# Mutating an antibody Fv against a Euryhalocaulis SgcJ/EcaC family oxidoreductase

The binder covered a patch of helix, strand and loop on an SgcJ/EcaC family oxidoreductase from Euryhalocaulis, where hydrophobic side chains lay among acidic and polar ones. All structures and changes in binding described here were predicted by computation, and none was confirmed by measurement.

Target, possibly a single domain of the protein: MTHRFFAAASVAALIAGPAVASDWDLNERFEAGMEAEDAAALAALFEEDAISYGPDGQTARGRAEIQASWQGFFDAFDNITLELAPDGSHGDDQTHAEWGIYTLTMTPAAGGEEITSMGRYTDYSVKSEDGWRYKFDHASPMAE

Starting Fv: VH: EVQLQQSGTVLARPGASVKMSCEASGYTSFYILIHWVKQRPGQGLEWIGAIELENGSASYIQKFKGKAKLTAVTSTTSVYMELSSLTNEDSAVYYCTLRNFFLGLQYWGQGTLVTVSA VL: EIVLTQSPVTLSVTPGDSVSLSCRASRDVKVLLHWFQQTSHESPRLLIKYASVLHSGIPSRFSGSGSGTDFTLSINSVETEDFGMYFCQQSKSLPFTFGGGTKLEIK

The predicted pose of the binder on its target:
């Protein structure tokens, strides 16, 4: 997959106030899972009881539902790109919150034109002994 | 919340045309695709076609090309289906549904009953 | 087009029974198989999306499984409001097709 995910976090991470934990890596791991179209790898980025509020207004509760939802998404769409443009972040060695604008581009596998969804996102992650995981994320499309 | 409000029951004669409406509200998605489904009494569900609300682009299965015509009025969030050259085989309930763009057909209108009789 | 074959056509049960409904696709639809419930004179209601994801607000006695061509909807401890028609629908390729339905009726 040759698409670049612009985690504007690589550039925009320099605008934040208090120090963000230097080992926070969820944007990179999320990008890798998206590039691989690997629903299990993406679900593993979430806490066992995490909640994902998707841009379609659907809620996935728990890692298993999150994985099934990502699998459905990867089965339904081709040529998926996701770009995150963070507006800000806040956290410490144990917690990280990030918010910003997403741009999601994809083509329905069943046929049809490319679709672009742009909107706002917020995510919250916590660090455990085995690394960072999302406790929740939320995305909502912007009104026209 | 998402609502799809359809127009009322239609009684028609063979050979006539009918036009029914579906008005969508309460959605948050920027991409709105309205699907149409036919259900004859005692039979299953049959997909007719779909129309994109934003630009009026419509697609149909082959069986309904020339039979059904989908149009959209984006300023009012309404879509219409016109059925032409009606026969007894067109007597059915017709549903509009809004596709969740990540999922299948999640939101359904209440249906429009079309009865074709001499 | 993709043909969905549901079985059984009719399933007669007593409230409290547990049941399984089958949907078989003529071609691989991956997990793009969804389950709907329809009671008399009402529009279909989404139960299960992507074969196994319970739709919001649907009771946990409903569950789904499968991928590819073989899919199952299960109802643990059927309740009186569960009687009606059940349809599967695929969204893998146009036209989006439905199965012929399974009627769940009281014995």
């Amino acid at each position: 997959m040759t698409h670049r995910f612009f985690a504007a976090a690589s550039v925009a991470a320099l605008i934040a106030g208090p120090a963000v934990a230097s080992d926070w890596d969820l944007n990179e791991r999320f990008e890798a899972g998206m590039e691989a179209e690997d629903a299990a790898a993406l679900a593993a980025l979430f806490e066992e009881d995490a909640i994902s509020y998707g841009p379609d207004g659907q809620t996935a509760r728990g890692r298993a539902e999150i994985q099934a939802s990502w699998q459905g998404f990867f089965d339904a769409f081709d040529n998926i790109t996701l770009e995150l443009a963070p507006d800000g972040s806040h956290g410490d060695d144990q917690t990280h919150a990030e918010w910003g604008i997403y741009t999601l581009t994809m083509t329905p596998a069943a046929g049809g034109e490319e679709i672009t969804s742009m909107g706002r996102y917020t995510d919250y992650s916590v660090k455990s002994e085995d690394g960072w995981r999302y406790k929740f994320d939320h995305a909502s499309p912007m009104a026209e | 919340e998402v609502q799809l409000q359809q127009s009322g029951t239609v009684l028609a004669r063979p050979g006539a045309s009918v036009k029914m409406s579906c008005e969508a509200s309460g959605y948050t998605s920027f991409y709105i695709l309205i699907h149409w489904v036919k259900q004859r009494p005692g039979q299953g569900l049959e997909w007719i076609g779909a129309i994109e609300l934003e630009n009026g682009s419509a697609s149909y299965i082959q069986k309904f090309k020339g039979k059904a015509k989908l149009t959209a009025v984006t300023s009012t969030t309404s879509v219409y289906m016109e059925l032409s050259s009606l026969t007894n085989e067109d007597s059915a309930v017709y549903y509009c549904t809004l596709r969740n763009f990540f999922l299948g057909l999640q939101y359904w209108g209440q249906g429009t009953l079309v009865t074709v009789s001499a | 087009e993709i043909v969905l074959t549901q079985s059984p056509v009719t399933l007669s049960v007593t409230p409290g029974d547990s049941v399984s409904l089958s949907c078989r696709a003529s071609r691989d639809v991956k997990v793009l198989l969804h389950w709907f419930q329809q009671t008399s004179h009402e529009s279909p209601r989404l139960l299960i999306k992507y074969a196994s994801v319970l739709h919001s607000g649907i009771p946990s006695r409903f569950s789904g499984s499968g991928s590819g061509t073989d899919f199952t909807l299960s109802i643990n401890s059927v309740e009186t409001e569960d009687f009606g028609m059940y349809f599967c629908q695929q969204s893998k390729s146009l036209p989006f097709t439905f199965g012929g339905g399974t009627k769940l009726e009281i014995k």

Numbering runs sequentially along each chain rather than by an antibody convention. Binder residues are marked heavy or light, and all others belong to the target.

In the starting model, heavy CDR-H3 reached Pro55, Asp56, Gln58, Phe73, Phe77, Leu104 and Met106, while CDR-H1 lay against the strand from Ile115 to Ser117. The light chain covered the helical face from Ala68 to Ala76 and touched the loop at Ala110.

## Variant 1

Heavy serine 29 to lysine and light tyrosine 50 to glutamate were evaluated together, giving a far looser predicted binder than the starting design. No reliable pose emerged. Light Tyr50, in CDR-L2, had rested on Ser69 and Gly72, whereas heavy Ser29 had no lasting contact. Replacing a flat ring with a charge may have left the helix poorly covered, though the two effects could not be separated. Neither mutation was kept.

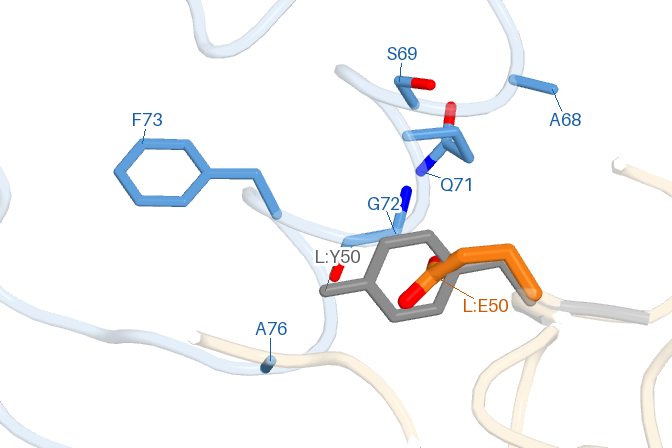
Light tyrosine 50 to glutamate, laid onto the earlier pose near Ser69 and Gly72, with the old side chain gray, the new one orange and target residues blue. In every panel, a dashed line is a polar contact in that particular model; only those that persist from model to model count as bonds in the text.

## Variant 2

The model indicated that heavy phenylalanine 101 to leucine with light leucine 94 to tyrosine strengthened the interface relative to the start. Heavy Leu101 retained Phe77 and Met106 and added Ile115, and neighboring heavy Phe102 gained Phe77. In CDR-L3, light Tyr94 packed against Ala110, which the leucine had only grazed, while light Phe96 lost that contact. A branched side chain may have fitted the hydrophobic patch better, and the ring may have offered the loop more surface. Both mutations were carried forward.

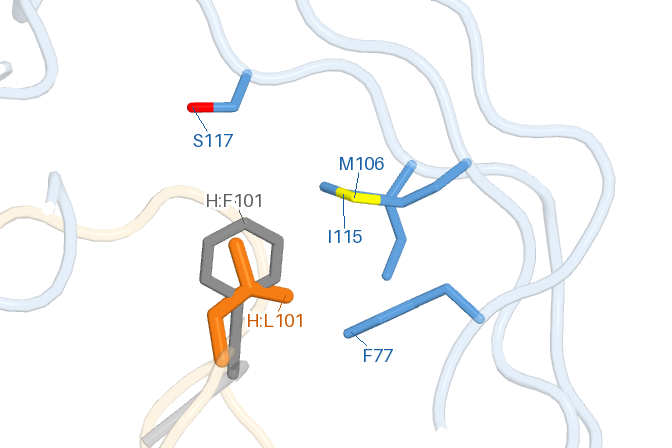
Heavy phenylalanine 101 to leucine beside Phe77, Met106 and Ile115.

## Variant 3

After heavy leucine 103 to serine and light tyrosine 50 to asparagine, predicted binding deteriorated sharply from the best design so far. Heavy Ser103 gave up the leucine's packing on Asp56 and Gln58, and heavy Asn100 lost its hydrogen bond to the Asp56 backbone. Light Asn50 still met Gly72, but presumably covered less helix than the ring. Neither mutation could be blamed individually, and the pair was dropped.

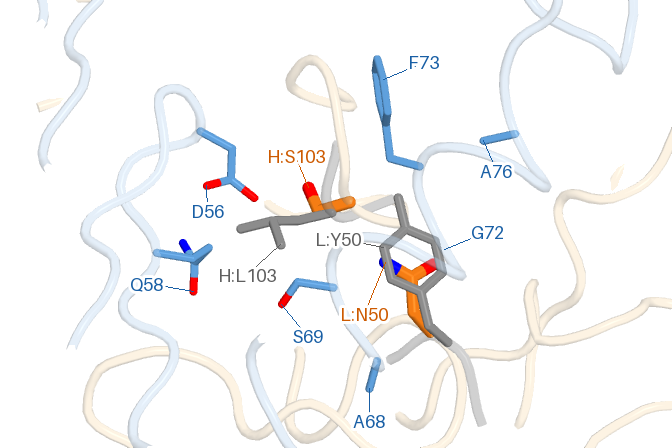
Light tyrosine 50 to asparagine and heavy leucine 103 to serine, with Asp56, Gln58 and Gly72.

## Variant 4

Versus the best design so far, the variant with heavy phenylalanine 102 to aspartate, light valine 31 to tyrosine and light leucine 32 to arginine was predicted to be much weaker. It could not be placed with confidence. Heavy Phe102 had sat among Pro55, Asp56, Phe73, Phe77, Leu104 and Met106, where a carboxylate would probably be poorly solvated and repelled by Asp56. The larger CDR-L1 side chains might also have crowded the helix around Asp75.

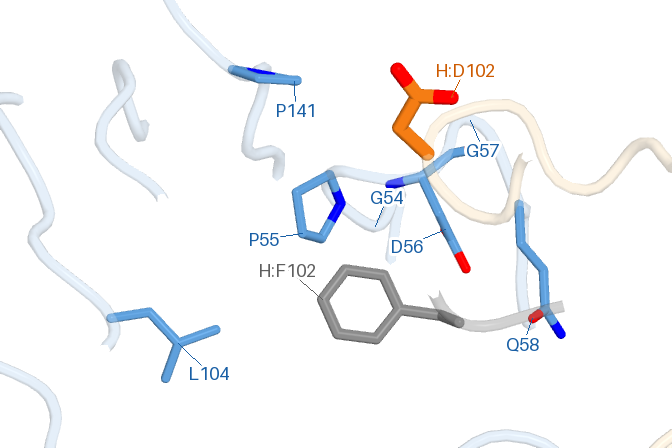
Heavy phenylalanine 102 to aspartate, laid onto the earlier pose near Pro55, Asp56 and Leu104.

## Variant 5

Heavy tyrosine 31 to leucine and heavy phenylalanine 102 to tyrosine yielded a looser predicted binder than the best design so far. Heavy Leu31 preserved the contact with Ile115. Heavy Tyr102, however, kept only Phe73 and Phe77, losing Pro55, Asp56, Leu104 and Met106. This suggested that the mostly nonpolar pocket did not readily accommodate an added hydroxyl.

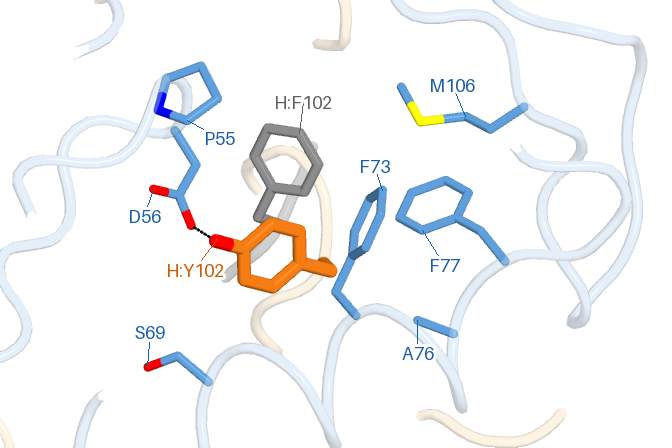
Heavy phenylalanine 102 to tyrosine among Pro55, Phe73, Phe77 and Met106.

## Variant 6

According to the model, heavy leucine 101 to tyrosine, heavy leucine 103 to tyrosine and light valine 53 to threonine greatly weakened the interface of the best design so far. No dependable pose was found. Bulky rings on both sides of heavy Phe102 may have hindered the seating of CDR-H3, and light Thr53 put a hydroxyl where valine had met Ala68.

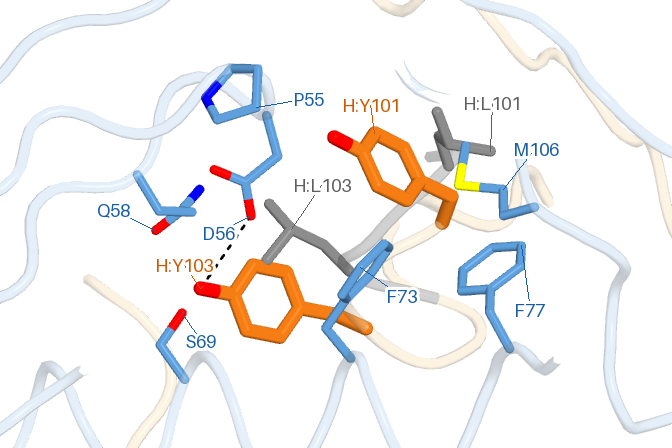
Heavy leucines 101 and 103 to tyrosine, with Asp56, Gln58, Phe77 and Met106.

## Variant 7

Following heavy asparagine 100 to methionine, heavy leucine 103 to serine and light lysine 92 to arginine, computed binding improved greatly over the best design so far. Heavy Met100 packed on Asp56 in place of the asparagine's hydrogen bond, and heavy Ser103 only brushed Asp56 and Gln58. The backbones of heavy Leu101 and Phe102 now both hydrogen-bonded to Asp56, and heavy Phe102 exchanged Phe77 for Ser117. Light Arg92, like the lysine, hardly reached Ala109 and Ala110.

The flexible methionine and small serine may have let CDR-H3 settle around Asp56, although no mutation was isolated. The same serine had appeared in variant 3, so its effect either depended on its partners or was outweighed by them. All three mutations were carried forward.

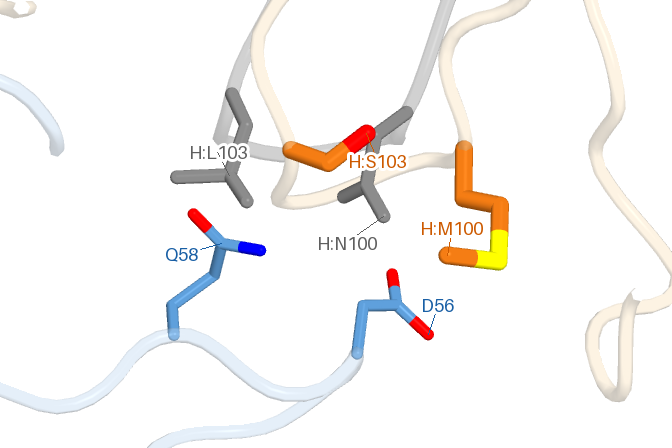
Heavy leucine 103 to serine and heavy asparagine 100 to methionine beside Asp56 and Gln58.

## Variant 8

Against the new best design, the variant with heavy phenylalanine 102 to leucine, light arginine 92 to leucine and light serine 93 to glutamate was expected to bind far more weakly. Heavy Leu102 held Pro55, Asp56 and Phe73 and picked up Phe77, but missed Leu104, Met106 and Ser117. Heavy Leu101 lost its backbone bond to Asp56. Both light positions stayed peripheral, so incomplete filling of the pocket was a plausible cause.

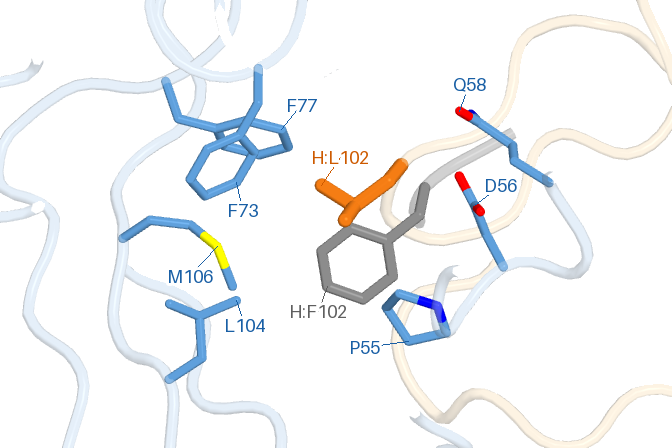
Heavy phenylalanine 102 to leucine among Pro55, Phe73, Leu104 and Met106.

## Variant 9

The combination of heavy leucine 101 to histidine, light lysine 49 to asparagine and light arginine 92 to leucine was modelled as a much looser binder than the best design so far. Its pose was uncertain. A polar imidazole probably suited Phe77, Met106 and Ile115 less well than leucine. Asparagine may also have been too short to preserve the hydrogen bond from light Lys49, a framework residue, to Gln58.

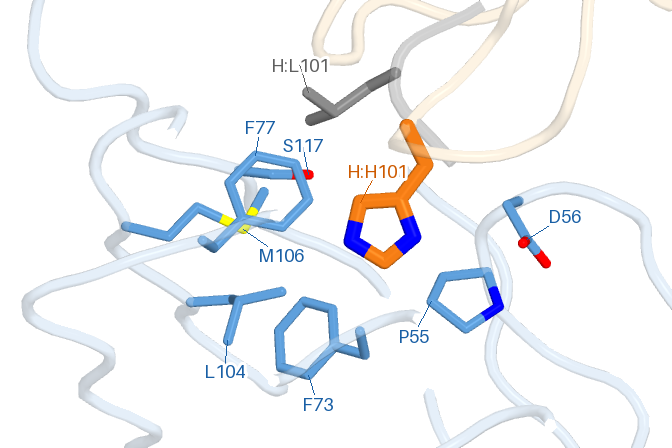
Heavy leucine 101 to histidine, with Phe73, Phe77 and Met106.

## Variant 10

The model had heavy phenylalanine 102 to tyrosine with heavy glycine 104 to alanine weakening the interface substantially, relative to the best design so far. Heavy Tyr102 touched Asp56, Phe73 and Phe77 but again missed Pro55, Leu104 and Met106. Heavy Ala104 made no stable contact where glycine had grazed Gln58. Both CDR-H3 backbone bonds to Asp56 disappeared, and new contacts elsewhere, including a backbone bond from light Tyr94 to Ala110, apparently did not compensate.

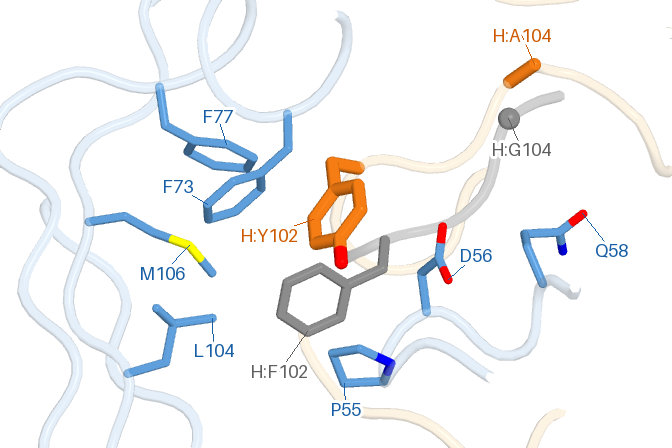
Heavy phenylalanine 102 to tyrosine and heavy glycine 104 to alanine, with Asp56, Gln58, Phe73 and Phe77.

## Variant 11

With heavy serine 103 to histidine, light serine 93 to phenylalanine and light tyrosine 94 to phenylalanine, predicted binding fell far below the best design so far. Heavy His103 hydrogen-bonded to Asp56 and packed on it and Gln58, but the pose shifted. Heavy Met100 lost Asp56, and heavy Leu101 lost both its backbone bond and Ile115. Light Phe93 found no steady partner, and light Phe94 only skimmed Ala110. The histidine's new contacts may have come at the expense of the whole loop's fit.

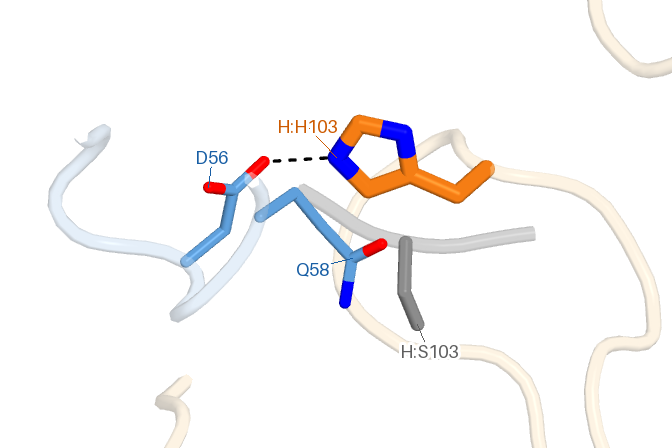
Heavy serine 103 to histidine near Asp56 and Gln58, with the old binder laid onto the new pose.

## Variant 12

Compared with the best design so far, the variant with heavy phenylalanine 30 to arginine and light valine 31 to isoleucine was predicted to be much the weaker binder. Heavy Arg30 formed a salt bridge with Glu144, whereas the ring had scarcely touched Thr116. Light Ile31 kept Gln71 and the backbone bond to Asp75, trading packing on Asp75 for Ala68 and Gly72. These local changes did not explain the drop, though heavy Leu101 again lost its bond to Asp56.

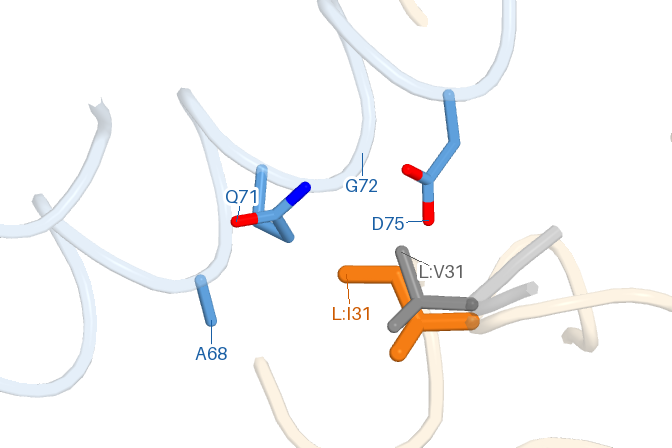
Light valine 31 to isoleucine beside Ala68, Gln71, Gly72 and Asp75.

## Variant 13

Light leucine 32 to glycine and light serine 91 to arginine produced a far looser predicted binder than the best design so far. No convincing complex formed. Light Leu32 had covered Gly72, Asp75 and Ala76, and glycine had no side chain to do so. The arginine added bulk and charge where serine had just reached Ala110. Either change could have unsettled the light chain.

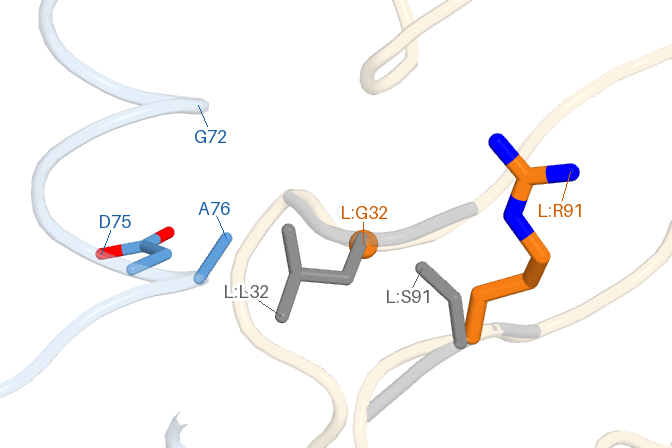
Light leucine 32 to glycine and light serine 91 to arginine, laid onto the earlier pose with Gly72, Asp75 and Ala76.

## Variant 14

In the model, light lysine 30 to arginine with light tyrosine 94 to valine severely weakened the interface of the best design so far. Light Arg30 packed on Asp75 as lysine had, while light Val94 made only glancing contact with Ala110. In the heavy chain, Met100 lost Asp56, Leu101 lost its backbone bond and Phe102 lost Ser117. The tyrosine ring may have helped brace the pose, though that remained an inference.

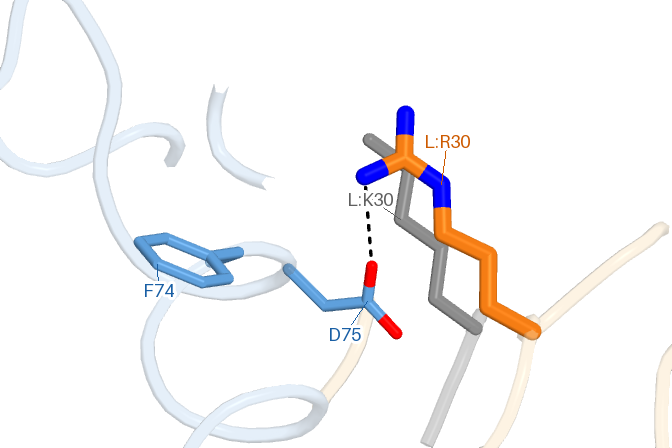
Light lysine 30 to arginine beside Phe74 and Asp75.

## Variant 15

After light valine 31 to tryptophan and light leucine 32 to phenylalanine, computed binding deteriorated steeply from the best design so far. The binder had no well-defined placement. The original aliphatic pair had lain against Gln71, Gly72, Asp75 and Ala76, close enough for a backbone hydrogen bond, which probably left little room for two aromatic side chains.

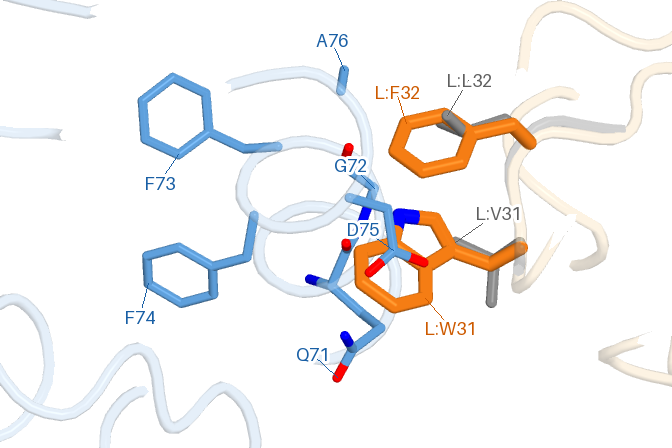
Light leucine 32 to phenylalanine and light valine 31 to tryptophan, laid onto the earlier pose along Gln71, Gly72, Asp75 and Ala76.

## Variant 16

Versus the best design so far, the variant with heavy glycine 104 to alanine, light tyrosine 50 to isoleucine and light serine 93 to isoleucine was predicted to be weaker. Light Ile50 still covered Gly72, light Ile93 stayed marginal to Ala110, and heavy Ala104 had no steady contact. Light Val53 lost Ala68, heavy Phe102 exchanged Ser117 for Phe77, and light Tyr94 gained Gly111 and a backbone bond to Ala110. These mixed changes pointed to no single cause.

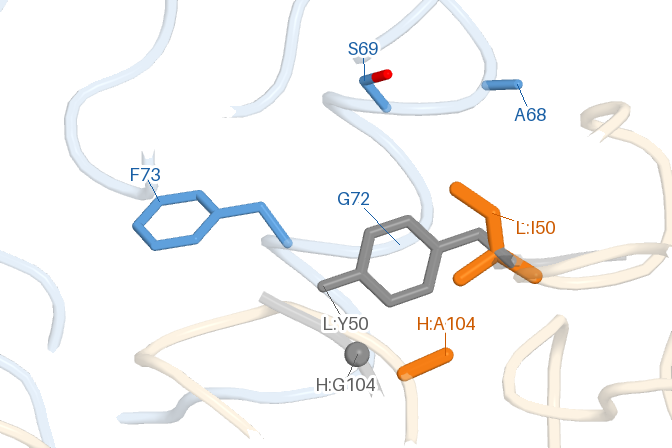
Light tyrosine 50 to isoleucine and heavy glycine 104 to alanine, with Ala68, Ser69 and Gly72.

## Variant 17

Heavy phenylalanine 102 to methionine with light proline 95 to alanine gave a much looser predicted binder than the best design so far. Heavy Met102 retained only Phe73 and lost the backbone bond to Asp56. Light position 95 made no lasting contact in either form, though removing proline could have altered CDR-L3. A flexible chain apparently filled the pocket less well than a rigid ring.

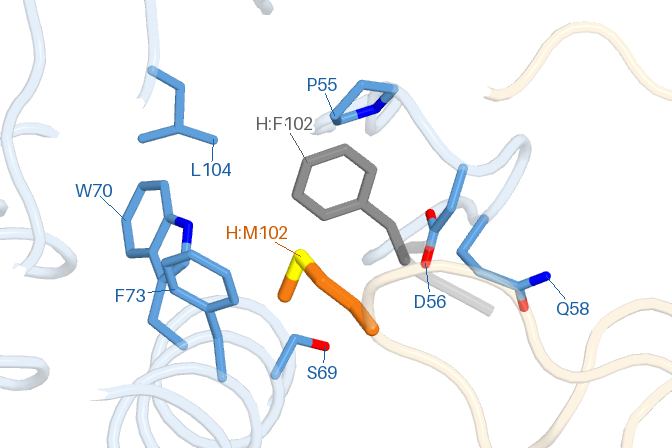
Heavy phenylalanine 102 to methionine among Pro55, Asp56, Phe73 and Leu104.

## The final design

Variant 7 was the best overall, with a confidently modelled interface and far stronger predicted binding than the start. It carried heavy Met100, Leu101 and Ser103 and light Arg92 and Tyr94.

Final Fv: VH: EVQLQQSGTVLARPGASVKMSCEASGYTSFYILIHWVKQRPGQGLEWIGAIELENGSASYIQKFKGKAKLTAVTSTTSVYMELSSLTNEDSAVYYCTLRMLFSGLQYWGQGTLVTVSA VL: EIVLTQSPVTLSVTPGDSVSLSCRASRDVKVLLHWFQQTSHESPRLLIKYASVLHSGIPSRFSGSGSGTDFTLSINSVETEDFGMYFCQQSRSYPFTFGGGTKLEIK

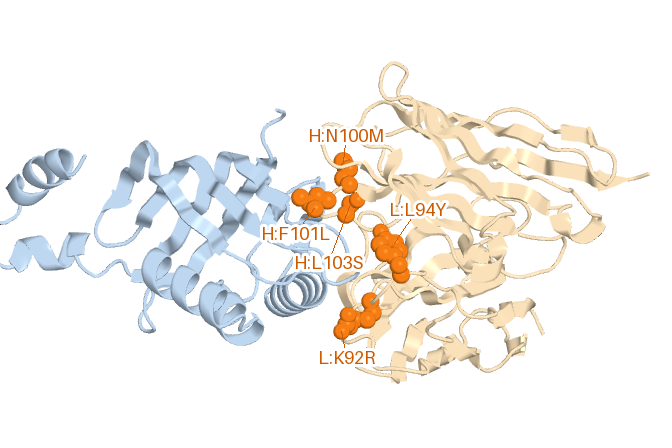
The whole final complex, with the target pale blue, the binder pale orange and side chains that differ from the start as orange spheres.

## What this target wants from a binder

The predictions favored phenylalanine at heavy 102, spanning Pro55, Phe73, Leu104, Met106 and Ser117. Every variant that replaced it fared worse, although each carried other mutations too. Beside it, they favored leucine at heavy 101 against Phe77, Met106 and Ile115. Methionine at heavy 100, serine at heavy 103 and glycine at heavy 104 completed a loop that offered backbone hydrogen bonds to Asp56.

On the helix, the preferred design kept aliphatic light Val31 and Leu32, with light Tyr50 over Gly72 and light Lys30 against Asp75. Light Lys49 and heavy Gln106 hydrogen-bonded to Gln58, while tyrosines at heavy 31 and light 94 covered Ile115 and Ala110.

The predictions disfavored polar or charged groups at heavy 101 and 102, bulky rings at heavy 103 or light 31 and 32, and removal of the tyrosines at light 50 and 94. A new salt bridge or hydrogen bond elsewhere did not rescue variants in which CDR-H3 lost backbone bonding to Asp56.